The target is a LexA repressor DNA-binding domain-containing protein from Enterococcus: MPRKDRILLFIDEYMQAQGCAPTIREICANEEIKTTSLVYRHLLRLEKRGLIYRAYRFKSRSVRFTDEGKVYVKALRQALLADEKQTHANEE

The starting binder is a nanobody, numbered sequentially along its chain and not by an antibody scheme: QLQLVESGGGLVQAGGSMRLSCAASRNIGKDILGWHRQAPGKQRELVAKIYSRLPSYADSVKGRFTISRDNTKNTVYLQMNSLKVEDTAVYYCAAYVFPEDRYYWGQGTQVTVSS

Predicted starting complex, target first:
Amino acid sequence: MPRKDRILLFIDEYMQAQGCAPTIREICANEEIKTTSLVYRHLLRLEKRGLIYRAYRFKSRSVRFTDEGKVYVKALRQALLADEKQTHANEE
Amino acid sequence: QLQLVESGGGLVQAGGSMRLSCAASRNIGKDILGWHRQAPGKQRELVAKIYSRLPSYADSVKGRFTISRDNTKNTVYLQMNSLKVEDTAVYYCAAYVFPEDRYYWGQGTQVTVSS
Repeated sequence: MPRKDRILLFIDEYMQAQGCAPTIREICANEEIKTTSLVYRHLLRLEKRGLIYRAYRFKSRSVRFTDEGKVYVKALRQALLADEKQTHANEE
Repeated sequence: QLQLVESGGGLVQAGGSMRLSCAASRNIGKDILGWHRQAPGKQRELVAKIYSRLPSYADSVKGRFTISRDNTKNTVYLQMNSLKVEDTAVYYCAAYVFPEDRYYWGQGTQVTVSS
């Protein structure tokens, strides 16, 4: 799975679990990226693609999904859940 | 502070299956949980991790290993199928705790895959 898609899935899951957007450092932790600049560049590209936006300039936890971004990440989650079902077939 | 205790390791034949468990001393629902492994003479590597319902896997284990968790038991699991001799390593449970910005590690459990 491309890193940009993992970042979107993480942002969505973090928002559902914690009630706010993740910080850039928290995204770094999930992606195992040592520098915030790499994550920041991914976020800029995702914003340019119209999938996310920044609600507040110079504030942490400012990432939000656009309407297009919500549709995109839902499709990613459905694809991930389908793969998870397949790998869980032999559990228990 | 968070304590992690692994169990379930041991000896298994190639092609076999094994399930590792990691019991946490508190609720882990908001943490990133994972399994890492270290073979002799090699660096520790990520095997699998899970945040909430979002799993991720190293390419070398995709389709063979499954990470899962049971928040009611504060436990994370690694189901390992189609085991290879190359999977022989000490397996470590890890948790990343967001407010603390740090990892907690278990003691490790040995997994040995015989041909």

The site is mostly helical, and the binder's CDR2 loop covers much of it. Binder Tyr51 rests against target Phe10, Glu13 and Tyr14, binder Ser52 and Arg53 both hydrogen bond to that same Glu13, and binder Leu54 lies on target Leu9 and Phe10. From CDR3, Phe98 meets target Phe10, Tyr14 and Glu26, while Tyr96 sits on target Ala29. Binder Ile32 and Lys49 engage target Asn30. All structures and binding effects here are computed estimates, which only experiments could confirm.

What happens when R53G removes a side chain from the binder's CDR2?

Prediction: The mutant scores far below the starting design. Arg53 forms a salt bridge and a backbone hydrogen bond with target Glu13 and a hydrogen bond with target Gln16, although it lies near the like charge of target Arg77. With glycine, no reliable binding pose emerges. Losing the charge pair and loosening the loop probably outweigh any relief from repulsion.

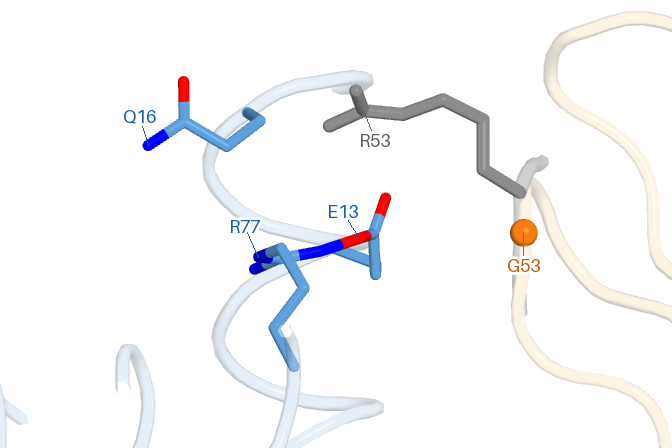
R53G, with the old side chain in gray, the new residue in orange, and target Glu13, Gln16 and Arg77 in blue. Each close-up shows one of several predicted models, with close polar atoms joined by dashes; the text counts only contacts that most of the models share.

Does it matter if L54I exchanges a CDR2 leucine for its isomer?

Prediction: Predicted affinity falls. Leu54 touches target Leu9 and Phe10, whereas isoleucine touches Leu9 and Glu13. Target Gln18 also trades its hydrogen bond with binder Tyr51 for one with the backbone of binder Lys30. Isoleucine branches closer to the main chain, which may change how the loop sits.

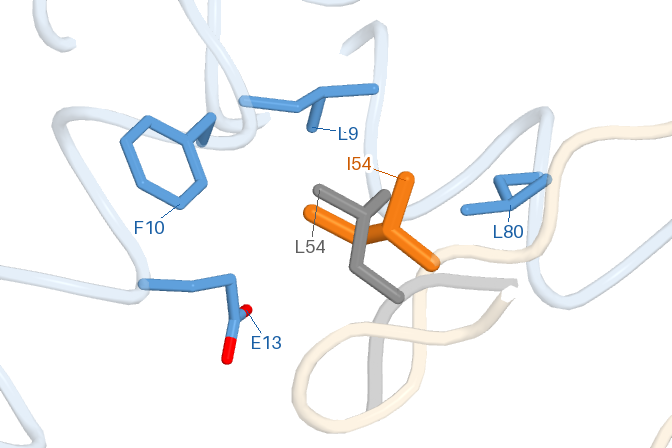
L54I beside target Leu9, Phe10, Glu13 and Leu80.

How does the next CDR2 position respond to P55I?

Prediction: The substitution is predicted to be tolerated, with essentially no change. Pro55 only grazes target Glu84, and isoleucine finds no lasting partner, so little seems to depend on this side chain. Binder Tyr103 gains a hydrogen bond to the backbone of target Ala29, but the starting design remains the best design so far.

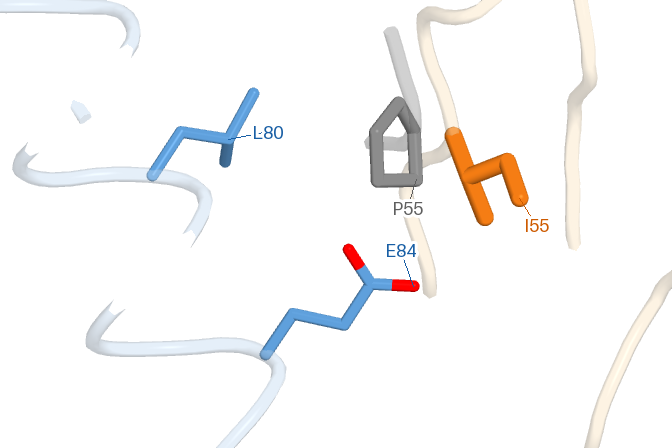
P55I with target Leu80 and Glu84.

What if R53A accompanies P55I?

Prediction: This mutant is a poorer predicted binder than the starting design. It cannot be placed on the target with confidence, so its contacts are unknown. Since P55I alone is neutral, suspicion falls on alanine, which cannot reproduce the arginine side chain's bonds to target Glu13 and Gln16.

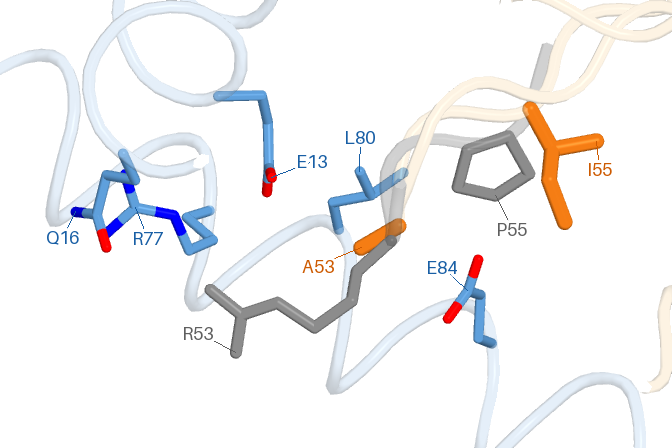
R53A and P55I with target Glu13, Gln16, Arg77, Leu80 and Glu84.

What follows when Y51Q replaces a CDR2 aromatic ring with an amide?

Prediction: Predicted affinity falls sharply. Tyr51 lies against target Phe10, Glu13 and Tyr14 and hydrogen bonds to target Gln18, while the mutant has no dependable pose. Glutamine can still make hydrogen bonds, so what it lacks is probably the broad ring that suits this aromatic patch.

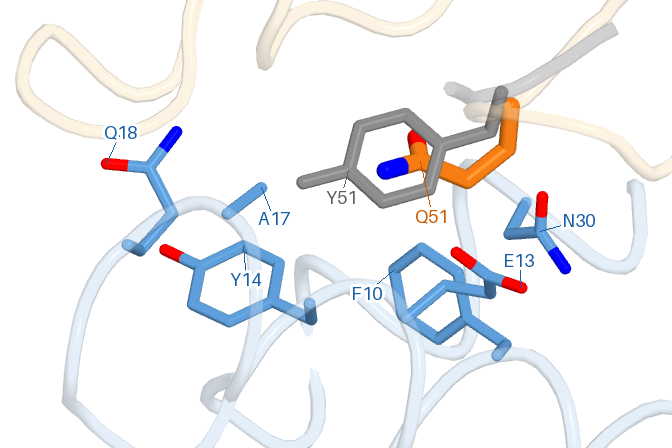
Y51Q among target Phe10, Glu13, Tyr14 and Gln18.

And if Y51F is combined with L33M in CDR1?

Prediction: The pair scores below the starting design. Phenylalanine keeps the packing against target Phe10, Glu13 and Tyr14 but has no hydroxyl for target Gln18. Neither leucine nor methionine at binder position 33 holds a contact with the target. The cost could come from the missing hydrogen bond, an indirect effect of methionine, or both.

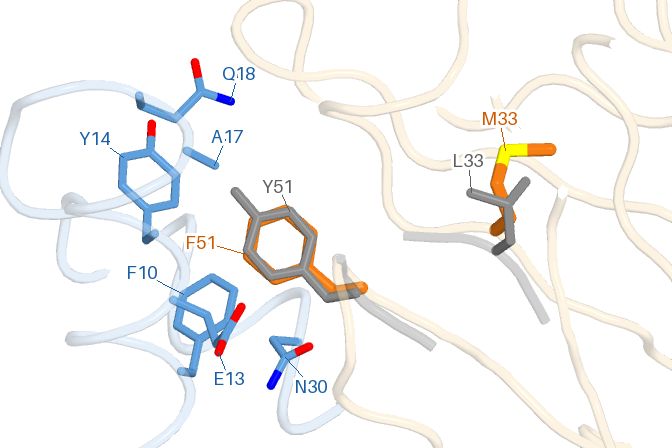
Y51F and L33M, with target Phe10, Glu13, Tyr14, Gln18 and Asn30.

How does Y51F fare together with R53A?

Prediction: The combination is predicted to be severely damaging. No trustworthy pose is found. The substitutions remove both the hydroxyl that reaches target Gln18 and the charged group that pairs with target Glu13, plausibly leaving CDR2 with too few polar anchors.

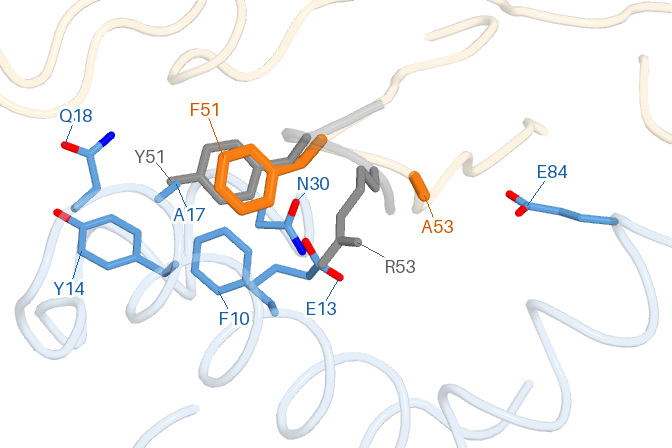
Y51F and R53A, with target Phe10, Glu13, Tyr14, Gln18 and Glu84.

What do L54K and S56T do to CDR2?

Prediction: They make a much poorer predicted binder, whose position on the target is uncertain. Beforehand, Leu54 covers target Leu9 and Phe10, and Ser56 just brushes target Arg6. Putting a charged lysine on that hydrophobic surface is the likelier problem, though neither substitution is tested alone.

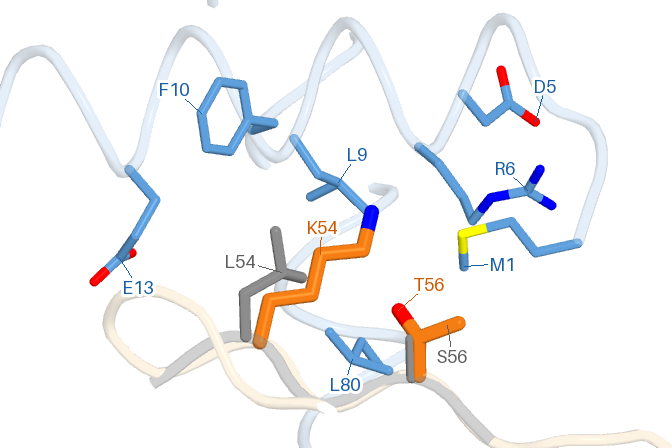
L54K and S56T laid onto the earlier design's pose, with target Arg6, Leu9, Phe10 and Glu13.

Does removing a CDR1 charge with K30M make a difference?

Prediction: The mutant scores about level with the starting design and is not kept. Lys30 only skims target Ala17 and Gln18, whereas methionine settles against both. Added contact evidently need not bring added predicted affinity.

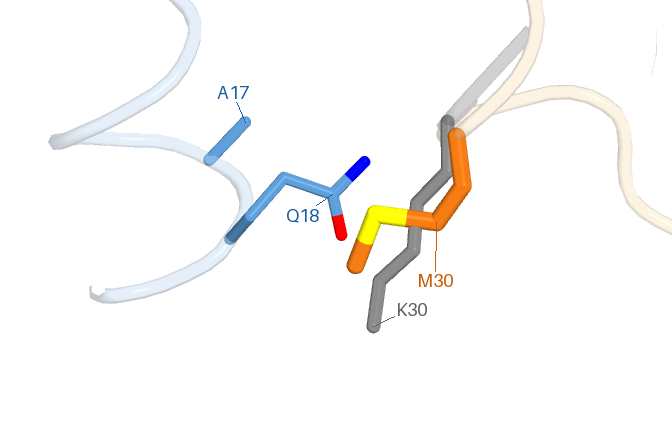
K30M beside target Ala17 and Gln18.

What if P55I is paired with Y103W in CDR3?

Prediction: Predicted affinity rises, and this mutant becomes the best design so far, so both substitutions carry forward. Ile55 again has no stable contact, and Trp103, like the tyrosine before it, only lightly touches target Ala29 and Glu32. The gains appear elsewhere: binder framework His36 hydrogen bonds to target Glu32, and binder Asp101 packs against target Arg25. Because P55I alone is neutral, the larger ring probably matters, alone or with Ile55, perhaps by adjusting how this side of the binder sits.

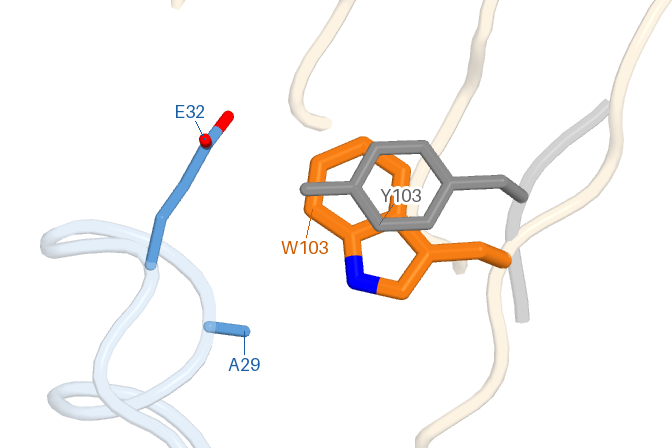
Y103W beside target Ala29 and Glu32.

On this new background, what comes of enlarging two CDR2 neighbours with Y51W and S52Y?

Prediction: The mutant scores below the best design so far. Trp51 meets target Phe10, Glu13 and Tyr14, just as Tyr51 does. Tyr52 gives up serine's hydrogen bond to target Glu13, lies against target Glu13 and Ala17, and bonds to target Gln18. Meanwhile, binder Leu46 loses contact with target Glu32. Two bulky rings side by side may shift the binder, but this pair alone cannot assign the blame.

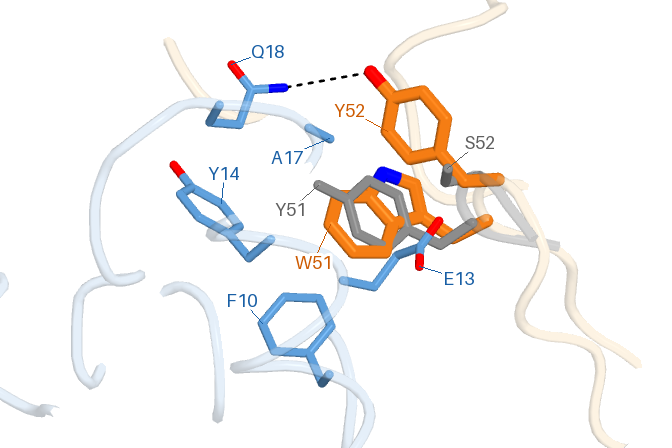
Y51W and S52Y among target Phe10, Glu13, Tyr14, Ala17 and Gln18.

What if S52Y comes with F98W in CDR3 instead?

Prediction: Together they are predicted to be damaging. Tyr52 again trades the serine hydrogen bond for packing across target Glu13 and Ala17. Trp98 keeps target Tyr14 and Glu26, even hydrogen bonding to the latter, but loses target Phe10, which binder Ile32 now touches. The new contacts may not repay the lost fit between the two phenylalanines.

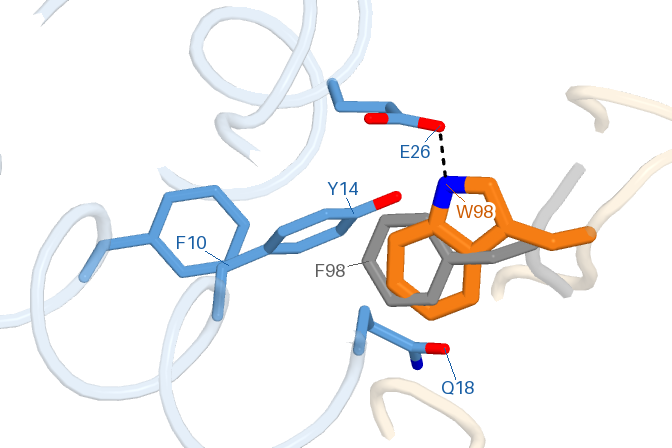
F98W with target Phe10, Tyr14, Gln18 and Glu26.

How does the binder respond to Y51F with D101Q in CDR3?

Prediction: Predicted affinity holds about steady, and the best design so far stays in place. Phe51 preserves the ring's contacts with target Phe10, Glu13 and Tyr14. In this background Tyr51 has no bond to target Gln18, which may be why its hydroxyl seems dispensable. Gln101 loses aspartate's packing and salt bridge with target Arg25, suggesting that this charge pair contributes little, unless the two substitutions offset each other.

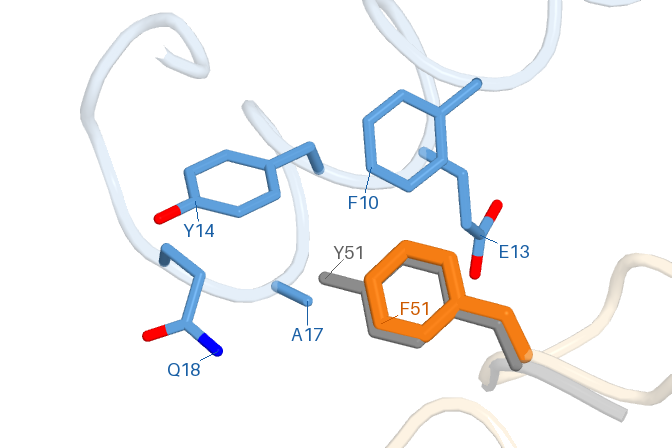
Y51F among target Phe10, Glu13, Tyr14, Ala17 and Gln18.

What does S52Y do by itself?

Prediction: It gives a better predicted binder and is carried forward with P55I and Y103W. Serine touches and hydrogen bonds to target Glu13, whereas tyrosine drops that bond and spreads over target Glu13 and Ala17. Covering the small, nonpolar alanine with a ring appears to be worth more than the lost bond. This also points to Y51W and F98W as the liabilities in the earlier pairs, at least alongside Tyr52.

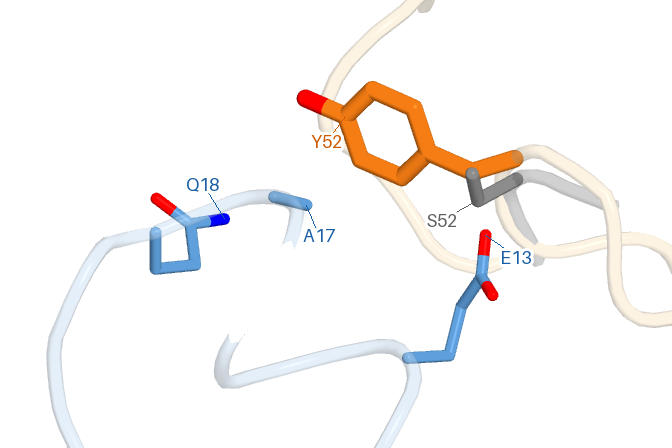
S52Y beside target Glu13, Ala17 and Gln18.

What happens when Y96F takes a hydroxyl from CDR3?

Prediction: The mutant scores far below the best design so far. Both rings rest on target Ala29, so the direct contact does not explain the drop. Binder Asp101, however, loses its salt bridge to target Arg25 and comes up against the like charge of target Glu26. Since the mutant containing D101Q loses that bridge without penalty, repulsion or a rearranged CDR3 is the more plausible cause.

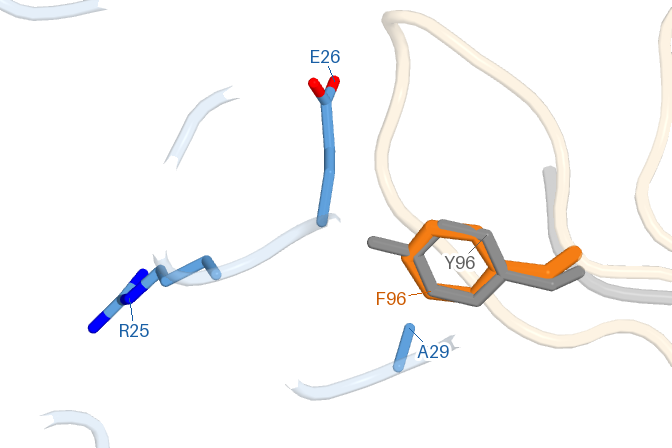
Y96F with target Arg25, Glu26 and Ala29.

How do Y52H and L54F fare together in CDR2?

Prediction: Predicted affinity falls steeply. In the best design so far, Tyr52 covers target Glu13 and Ala17, and Leu54 fits against target Leu9, Phe10 and Glu13. The mutant yields no convincing pose. Histidine may cover less surface and phenylalanine may crowd the helix, but their effects cannot be separated.

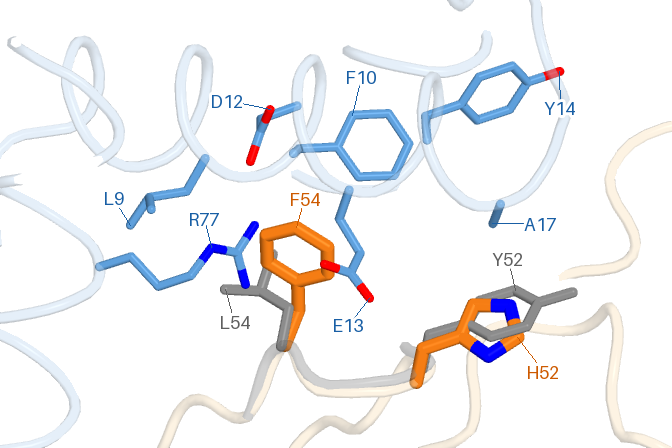
Y52H and L54F laid onto the earlier design's pose, with target Leu9, Phe10, Glu13 and Ala17.

With tyrosine now next door in the binder, what does R53G do?

Prediction: It is again predicted to be severely damaging. This time there is a pose to inspect, and glycine makes only glancing contact with target Glu13 and Glu84. Arginine's bonds to target Glu13 and Gln16 are gone, and binder Lys49 loses a hydrogen bond to target Asn30. The gains elsewhere apparently cannot replace this anchor.

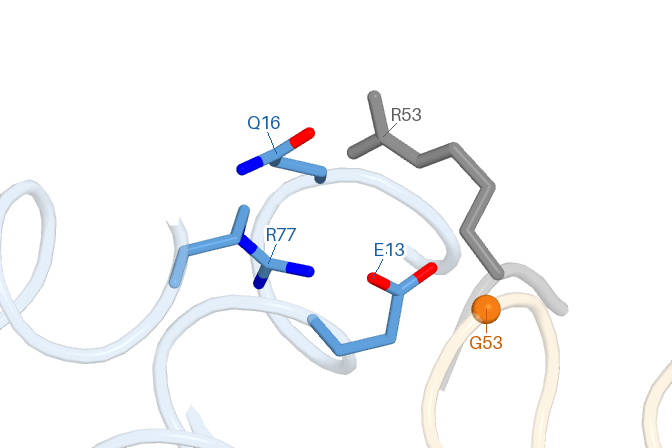
R53G with target Glu13, Gln16 and Arg77.

What comes of L33V in CDR1 together with P99R in CDR3?

Prediction: The pair is predicted to be advantageous, and both substitutions are kept. Neither position has a persistent contact with the target before or after, so the contacts do not explain the gain. An effect on loop shape or overall charge is possible, and neither substitution can take the credit alone.

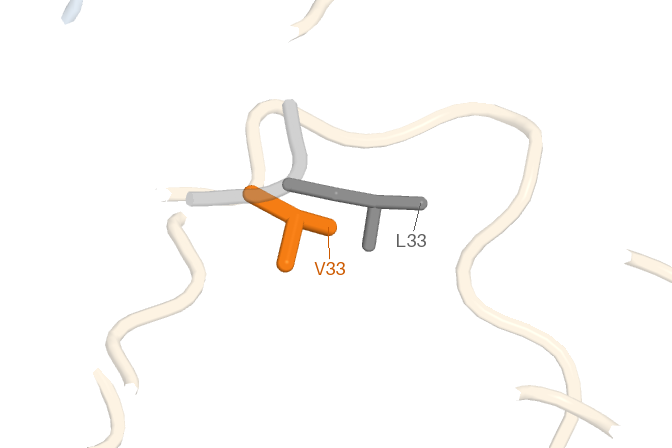
L33V, with no target residue close enough to be drawn.

The best design overall carries L33V, S52Y, P55I, P99R and Y103W: QLQLVESGGGLVQAGGSMRLSCAASRNIGKDIVGWHRQAPGKQRELVAKIYYRLISYADSVKGRFTISRDNTKNTVYLQMNSLKVEDTAVYYCAAYVFREDRWYWGQGTQVTVSS

It scores far above the starting design, and its interface is modelled with moderate confidence. In that model, binder Trp103 rests against target Ala29 and Glu32, and binder framework Lys62 forms a salt bridge with target Asp83.

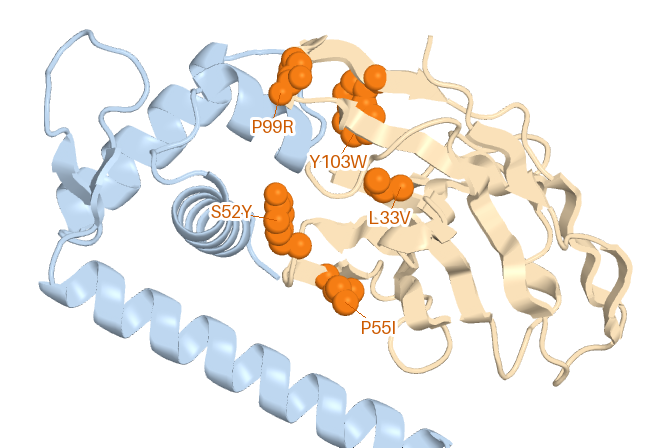
The whole final complex, with the target in pale blue, the binder in pale orange and the side chains that differ from the start as orange spheres.

So what does this target want from a binder? The predictions favor a CDR2 built around target Glu13. That means a tyrosine-sized ring at binder position 51 against target Phe10 and Tyr14, tyrosine at 52 reaching target Ala17, arginine at 53 bonding to target Glu13 and Gln16, and leucine at 54 on target Leu9. In CDR3 they favor Tyr96 with its hydroxyl, Phe98 on the aromatic patch, and Trp103 beside target Ala29 and Glu32, the last tested only with Ile55. Binder Val33 and Arg99 are favored as a pair, while positions 30, 55 and perhaps 101 appear more forgiving.

The predictions argue against shortening binder Arg53, removing the ring at 51 or taking the hydroxyl from 96. They also disfavor isoleucine at 54 and, on the evidence of paired substitutions, lysine or phenylalanine there and tryptophan at 51 or 98.